Substitutions in a minibinder against ribonuclease VapC

The target is ribonuclease VapC from Micrococcales. The site spans several helices and the loops between them, mixing hydrophobic surface with charged side chains and exposed backbone.

Target sequence: MLLCDVNVLVAAHRPDHPHHAAARSWLQAAVNGVEAVVVPDVVASGFVRVVTHARVFEVPTPLDGAFGFLRELTRGPAVVAMPPVDGLVDRLEAVCREADARGSLVSDALLATYAVALGARLVTFDRDFRRFDALSLLELRA

Starting 64-residue binder: NILDKFDEKYPELMKELREMAKDLEAHRERLKRILRAAEEGKEDMSEDEYEFIEKAYRIMFGDD

Predicted starting complex, target first:
């Protein structure tokens, strides 16, 4: 099971991302692959927030484009709904205490918590996820 | 192909976004300038918005 981070979706969607080609190629292969791909609701929300943000982009993606991208992704044969995670609050607390994750880092801890609970690999460009000991990573590189 | 189908449905958007891809360094410098102005108190920005734009910078450009 492959759990996509926000930066992978942003890179695959935006041609003006430095890693666009690598992210697009990987994501296109993954959504047509044999291993299940999940996009958590928090990642979908983060994607829309980033690509529509007028301070981040001079030409932001309009709402219909952002949600259109997410809808096309869900048509990938490998893309499945994320299974429920039991005991999420207790799991998240344990991850945050082990990694000393607080404030803005808690959103990363949540993704790490989902990946560990589901036996998934988190797919990301962000090396900071190495701070989560139990987390299995698929690190994308340019 | 899934991502090709998205591009075909949003051709004018993708044309405009590809124009933005012609100068990635200008985009990086624009975000650095915004973050620096906020740190210096020259930009009216909440702490939450500053943290979000800093995270968006990392999403786009990493720690560079």
């Amino acid at each position: 099971m492959l759990l996509c981070d926000v930066n992978v979706l942003v890179a695959a969607h935006r041609p003006d991302h430095p890693h666009h080609a690598a992210a697009r190629s990987w994501l296109q292969a993954a959504v047509n692959g044999v291993e299940a791909v999940v996009v958590p609701d928090v990642v979908a929300s983060g994607f829309v927030r980033v690509v529509t943000h007028a301070r981040v982009f001079e030409v932001p993606t309009p709402l219909d484009g952002a949600f259109g991208f997410l809808r096309e992704l869900t048509r990938g044969p490998a893309v499945v709904a994320m299974p429920p995670v039991d005991g999420l609050v207790d799991r998240l607390e344990a991850v945050c205490r082990e990694a000393d994750a607080r404030g803005s880092l808690v959103s990363d801890a949540l993704l790490a918590t989902y990946a560990v609970a589901l036996g998934a690999r988190l797919v990301t460009f962000d090396r900071d996820f190495r701070r989560f000991d139990a987390l299995s990573l698929l690190e994308l590189r340019a | 192909n899934i991502l090709d189908k998205f591009d075909e449905k949003y051709p004018e958007l993708m044309k405009e976004l590809r124009e933005m891809a012609k100068d990635l360094e200008a985009h990086r410098e624009r975000l650095k300038r915004i973050l620096r102005a906020a740190e210096e108190g020259k930009e009216d920005m909440s702490e939450d918005e500053y943290e979000f734009i800093e995270k968006a910078y990392r999403i786009m450009f990493g720690d560079d």

All structures and binding effects here come from computation rather than measurement. Each variant is compared with its parent, the best design so far. Residues belong to the binder unless marked as the target's.

1. Phe6Val/Met45Gln is predicted to destabilize the complex greatly. In helix 1, Val6 keeps target Gly68, Phe69 and Glu72 but no longer reaches target His13 or Gly65. In a loop, Gln45 gives up methionine's packing against target Arg55. Either loss may contribute.

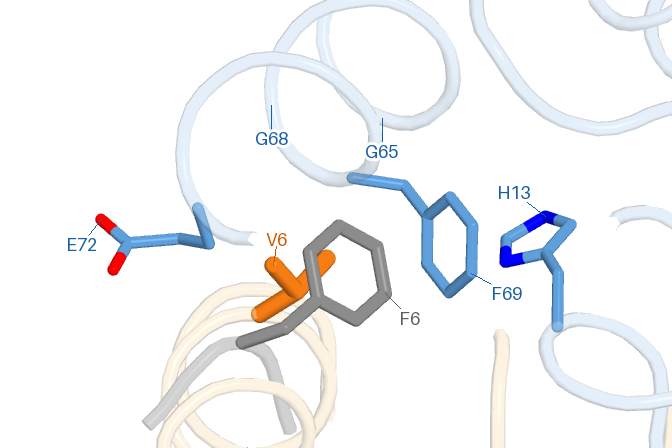
Phe6Val near target His13, Phe69 and Glu72, with the old side chain gray, the new one orange and target residues blue. These views use one predicted model apiece and draw its polar contacts as dashes; the text counts only contacts that most of the models share.

2. The Glu16Lys/Leu17Ala/Arg18Glu/Leu24Phe variant is predicted to bind worse. In helix 2, Ala17 loses target Arg14, while both charge reversals preserve their packing. Phe24 adds target His17, apparently without compensating for the other changes.

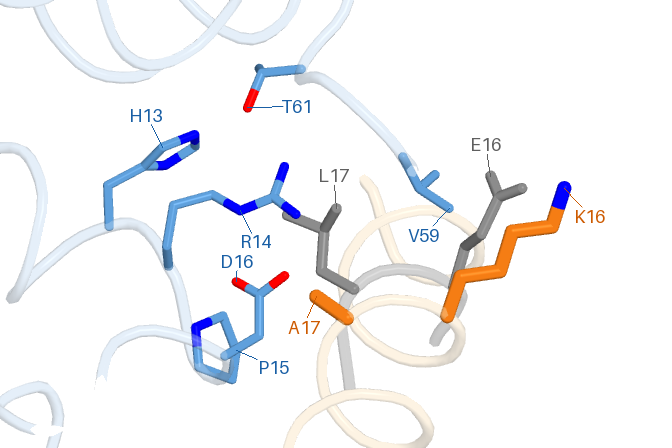
Leu17Ala and Glu16Lys near target Arg14, Pro15 and Val59.

3. For Phe6Gln/Phe52Glu, the computed verdict is strongly unfavorable. Gln6 hydrogen-bonds to target His13, and Glu52 in helix 4 forms a salt bridge with target Arg49. Both pack less widely than the rings they replace, suggesting that the polar bonds do not repay the lost hydrophobic contact.

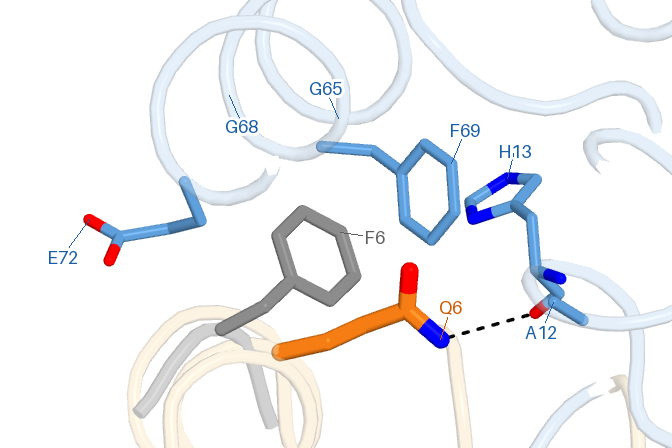
Phe6Gln near target His13 and Phe69.

4. With Tyr10Asn/Met20Ala/His27Asn/Phe52Leu, predicted affinity falls below the parent's. All four side chains shrink. Positions 10 and 27 lose hydrogen bonds to the backbone of target Asp64 and Val56, respectively, while Ala20 loses target Val59 and Leu52 loses target Val50.

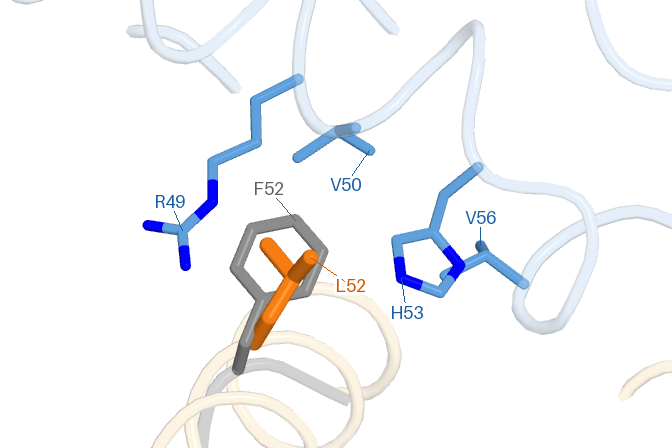
Phe52Leu near target Arg49, Val50 and His53.

5. Introduced into the binder, Leu3Val/Arg30Lys severely compromises modelled affinity. Val3 falls short of target Phe69. In helix 3, Arg30 hydrogen-bonds to the backbone of target Ala54, Arg55 and Val56 and pairs with target Glu58. Lysine keeps the charge but none of these bonds, probably because it lacks arginine's broad array of donors.

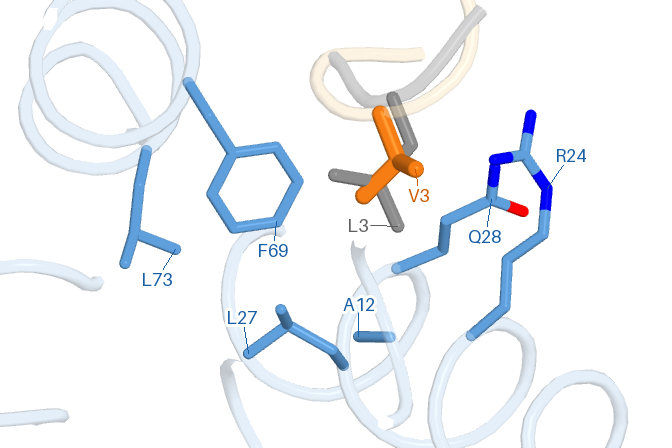
Leu3Val near target Arg24, Gln28 and Phe69.

6. The expected effect of Tyr10Lys/Leu17Ile/Arg18Tyr/Ile34Met is to weaken binding. Lys10 trades tyrosine's packing and hydrogen bond to the target backbone for a salt bridge with target Asp64. Ile17 adds target Asp16, Met34 settles against target Arg55 and Tyr18 keeps target Pro15, making position 10 a plausible source of the cost.

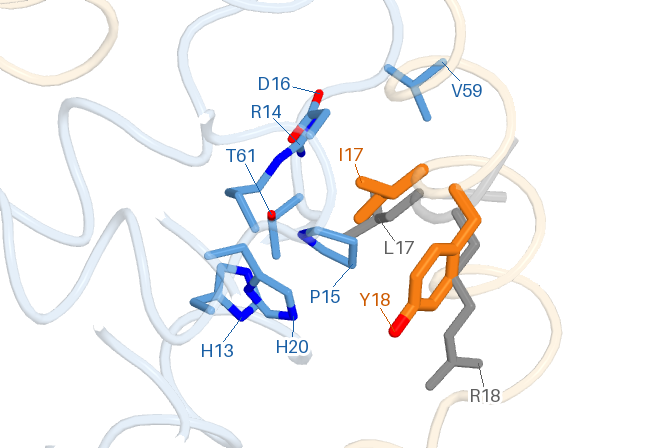
Leu17Ile and Arg18Tyr near target Arg14, Pro15 and Asp16.

7. Phe6Ile/Ile59Met leaves the predicted stability of the complex about unchanged, and the parent stays. Ile6 retains only target Phe69 and Glu72. In helix 4, Met59 exchanges target Val10 for Asp126, and its backbone hydrogen bond moves from target His17 to His19. The substitutions may each be tolerated or may offset one another.

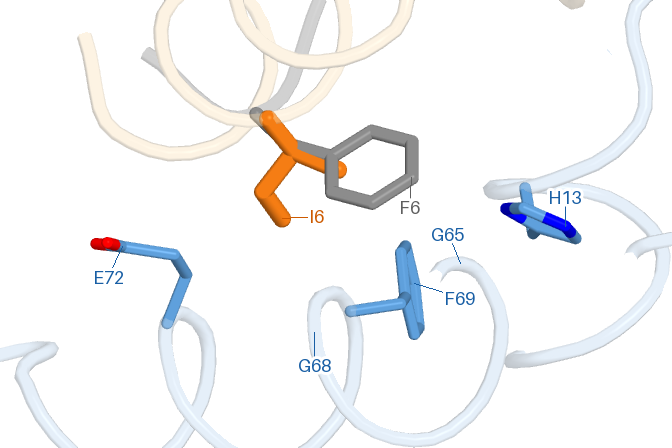
Phe6Ile near target His13, Phe69 and Glu72.

8. The Met20Leu/Ile59Leu variant is predicted to bind better and becomes the parent. Leu20 keeps target Val59 but releases target Asp16. Leu59 lies against target Asn7 and Asp126, its backbone bonded to target His19. Lys55 gains a salt bridge to target Asp126 and His27 a bond to the backbone of target Asp16, while Arg30 loses some bonds. Met59 makes the same contacts in variant 7 without a net gain, so those contacts alone do not clearly explain the improvement.

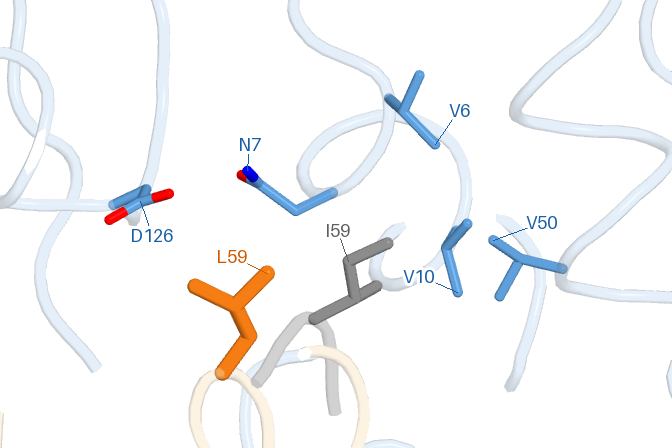
Ile59Leu near target Asn7, Val10 and Asp126.

9. For Phe6Leu/Arg30Pro, the prediction is strongly unfavorable. No reliable bound arrangement emerges, so new contacts cannot be assigned. Proline cannot reproduce arginine's bonds to the backbone of target Ala54 and Arg55, and it may also distort helix 3.

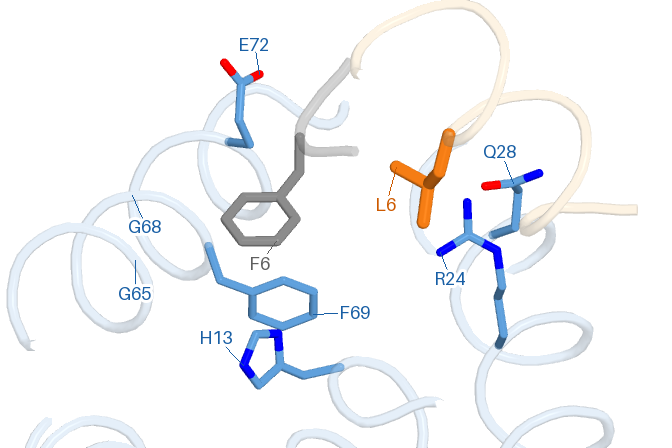
Phe6Leu, overlaid on the parent's pose, near target His13 and Phe69.

10. With Leu3Trp/Ala21Val/His27Asn/Phe52Asn, computed affinity drops far below the parent's, and the binder's placement is uncertain. Asn52 probably forfeits the ring's packing against target Arg49, Val50, His53 and Val56, while tryptophan may be too large beside target Phe69. Neither effect is isolated.

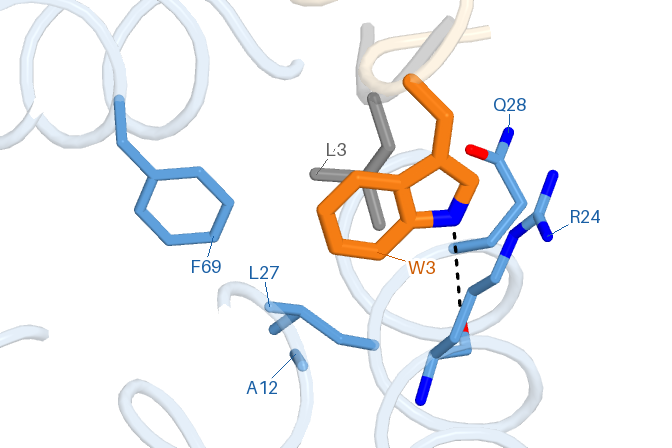
Leu3Trp near target Arg24, Gln28 and Phe69.

11. Introducing Ile2Leu/Leu3Phe/Leu17Tyr/Ala56Gln improves predicted affinity, and all four substitutions pass into the new parent. Leu2 newly reaches target Leu27, Phe69 and Leu73, and Phe3 adds target Ala12, apparently filling this hydrophobic patch more fully. Tyr17 keeps leucine's packing and adds hydrogen bonds to target Arg14 and the backbone of target Pro60 and Thr61. Gln56 adds target Val50. The gain cannot be assigned to any one change.

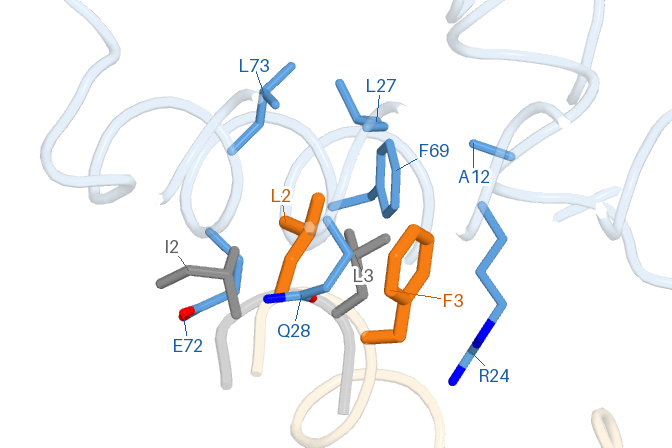
Ile2Leu and Leu3Phe near target Ala12, Leu27, Phe69 and Leu73.

12. Lys9Thr/Leu24Val/Gln56Leu/Met60Ile is predicted to destabilize the complex greatly, leaving no dependable model of the interface. In the parent, Met60 lies against target His17, Pro18 and Phe57. Branched isoleucine may fit there less well than flexible methionine, though the other substitutions could also matter.

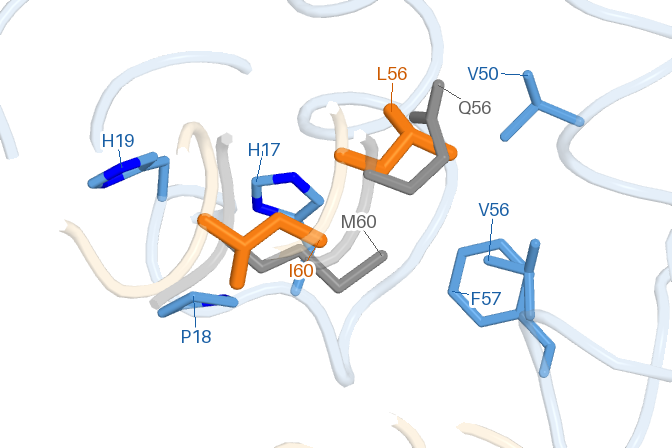
Met60Ile and Gln56Leu near target His17, Val50 and Phe57.

13. The Phe3Val/Tyr10Glu/Ile53Thr/Lys55Leu variant is expected to bind far worse and cannot be placed with confidence. Judging from the parent, it shrinks the side chain against target Phe69, puts a negative charge near target Asp64 and removes the positive partner of target Asp126 and Asp128.

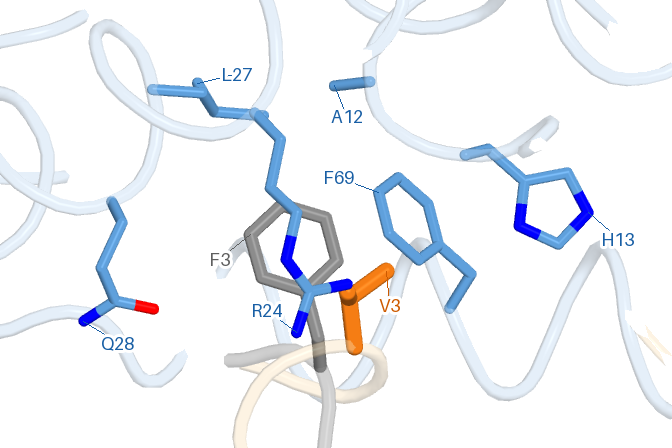
Phe3Val, overlaid on the parent's pose, near target Ala12, Arg24 and Phe69.

14. For Phe3Asp/Phe52Gln/Gln56Phe/Met60Glu, the modelled verdict is strongly unfavorable. Asp3, Gln52 and Glu60 form polar bonds with target Arg24, Arg49 and His17, but lose target Phe69, Val50 and Phe57, respectively. Phe56 loses target Val56. As in variant 3, polar bonds seem a poor exchange for hydrophobic packing.

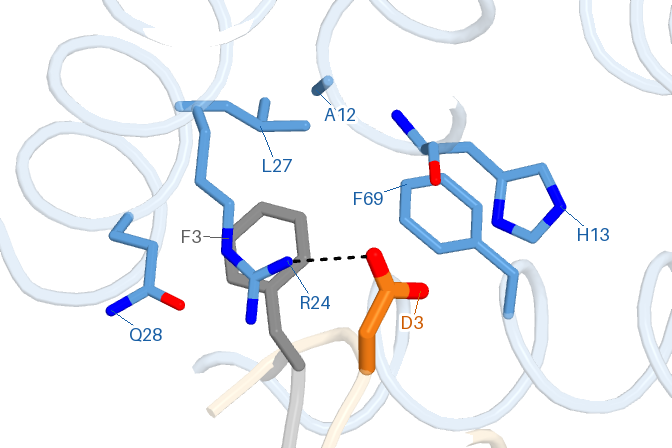
Phe3Asp near target Arg24 and Phe69.

15. With Leu24Val/Leu59Ile, predicted affinity is roughly retained, and the parent stays. Val24 largely withdraws from target Asp16 and Pro18, while Ile59 reproduces leucine's contacts. Both positions appear to tolerate these aliphatic replacements in this design.

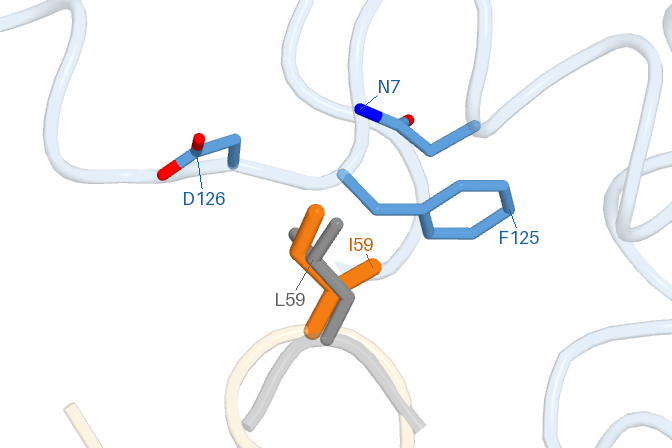
Leu59Ile near target Asn7 and Asp126.

16. Introduced together, Glu16Gly/Arg58Lys compromise computed affinity. Gly16 loses the packing against target Val59 and may loosen helix 2. Lys58 fails to maintain arginine's salt bridge to target Asp128, perhaps because its reach is shorter.

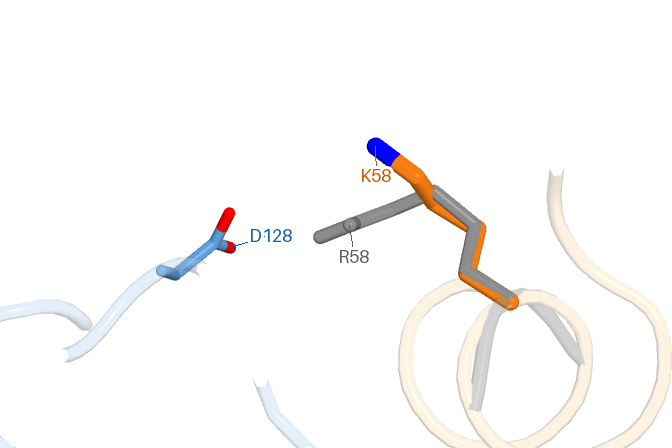
Arg58Lys near target Asp128.

17. The predicted effect of Leu2Phe/Arg30Trp is to weaken binding. Phe2 covers the same patch as leucine but loses its backbone hydrogen bond to target Gln28. Trp30 spreads along target Arg55 to Glu58 without arginine's bonds to the backbone. Added bulk apparently does not replace these hydrogen bonds.

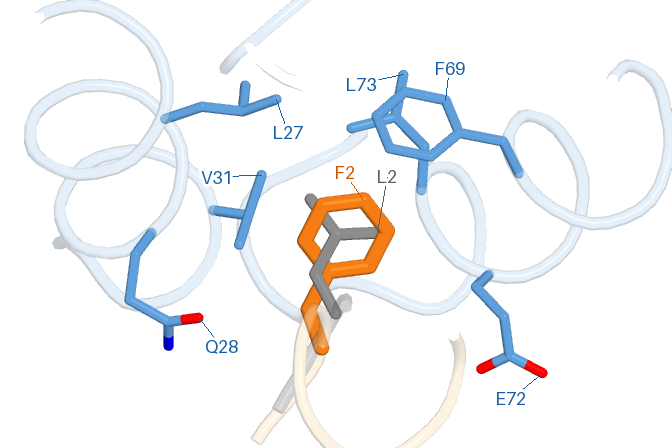
Leu2Phe near target Leu27, Gln28, Phe69 and Leu73.

18. Asn1Ser/Glu43Lys/Leu59Phe/Phe61Ala greatly destabilizes the modelled complex. Charge reversal at loop position 43 removes the salt bridge to target Arg55. Phe59 keeps target Asn7 but loses target Asp126 and His19, and Ala61 no longer reaches target Pro18. These losses probably accumulate.

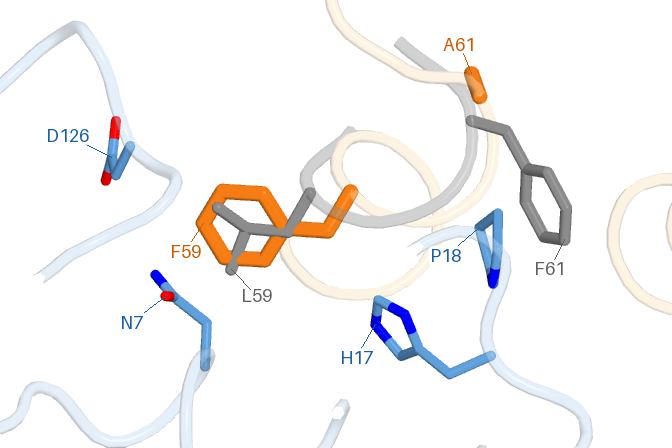
Leu59Phe and Phe61Ala near target Asn7, Pro18 and Asp126.

19. The Leu20Val/Leu24Phe variant is predicted to bind worse. Val20 shifts from hydrophobic target Val59 to charged target Asp16, plausibly a poorer partner. Phe24 adds target His17, as in variant 2, again without a net benefit.

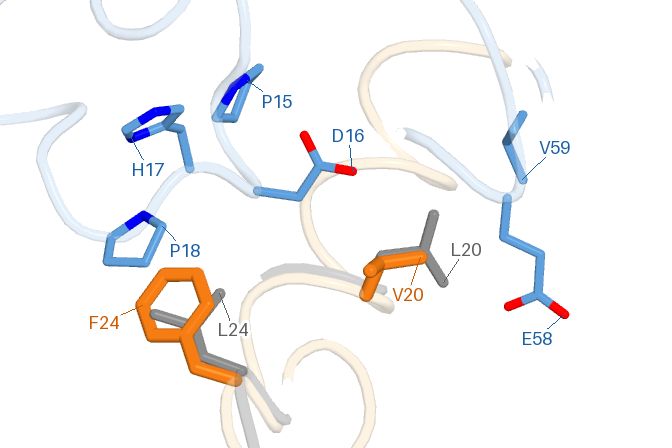
Leu24Phe and Leu20Val near target Asp16, His17, Pro18 and Val59.

The best design is variant 11, which is predicted to bind far better than the start and has a confidently modelled interface. It carries Ile2Leu/Leu3Phe/Leu17Tyr/Met20Leu/Ala56Gln/Ile59Leu.

Final sequence: NLFDKFDEKYPELMKEYRELAKDLEAHRERLKRILRAAEEGKEDMSEDEYEFIEKQYRLMFGDD

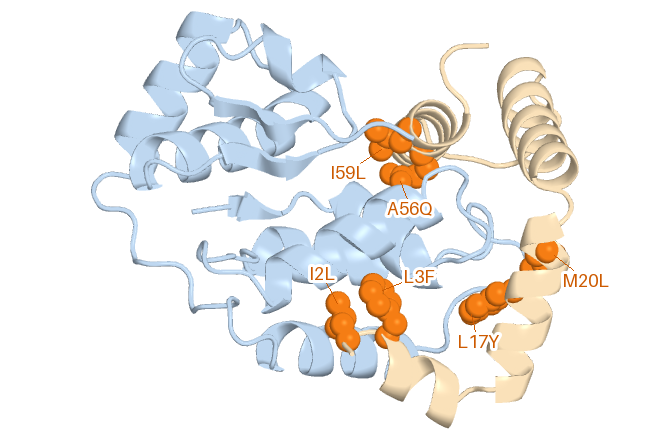
The final complex, with the target pale blue, the binder pale orange and side chains that differ from the start as orange spheres.

Because every variant combines substitutions, preferences at single positions are inferences. The predictions favor hydrophobic side chains across the site: Leu2 and Phe3 around target Phe69, Phe6 by target His13, Leu20 on target Val59, Phe52 on target Val50, and Met60 and Phe61 by target Pro18. Position 59 suits leucine or isoleucine against target Asn7.

The favored polar contacts come from Tyr10, Tyr17, His27 and Arg30, which all hydrogen-bond to the target backbone. Complementary charges complete the interface, with Glu43 and Glu49 facing target Arg55, and Lys55 and Arg58 facing the acidic patch at target Asp126 and Asp128.

The predictions disfavor designs that shrink positions 3 or 52 or make them polar, replace Tyr10, Arg30 or Met60, or reverse the charge at position 43. They also caution against treating lysine as equivalent to arginine, or giving up established hydrophobic packing for a new salt bridge.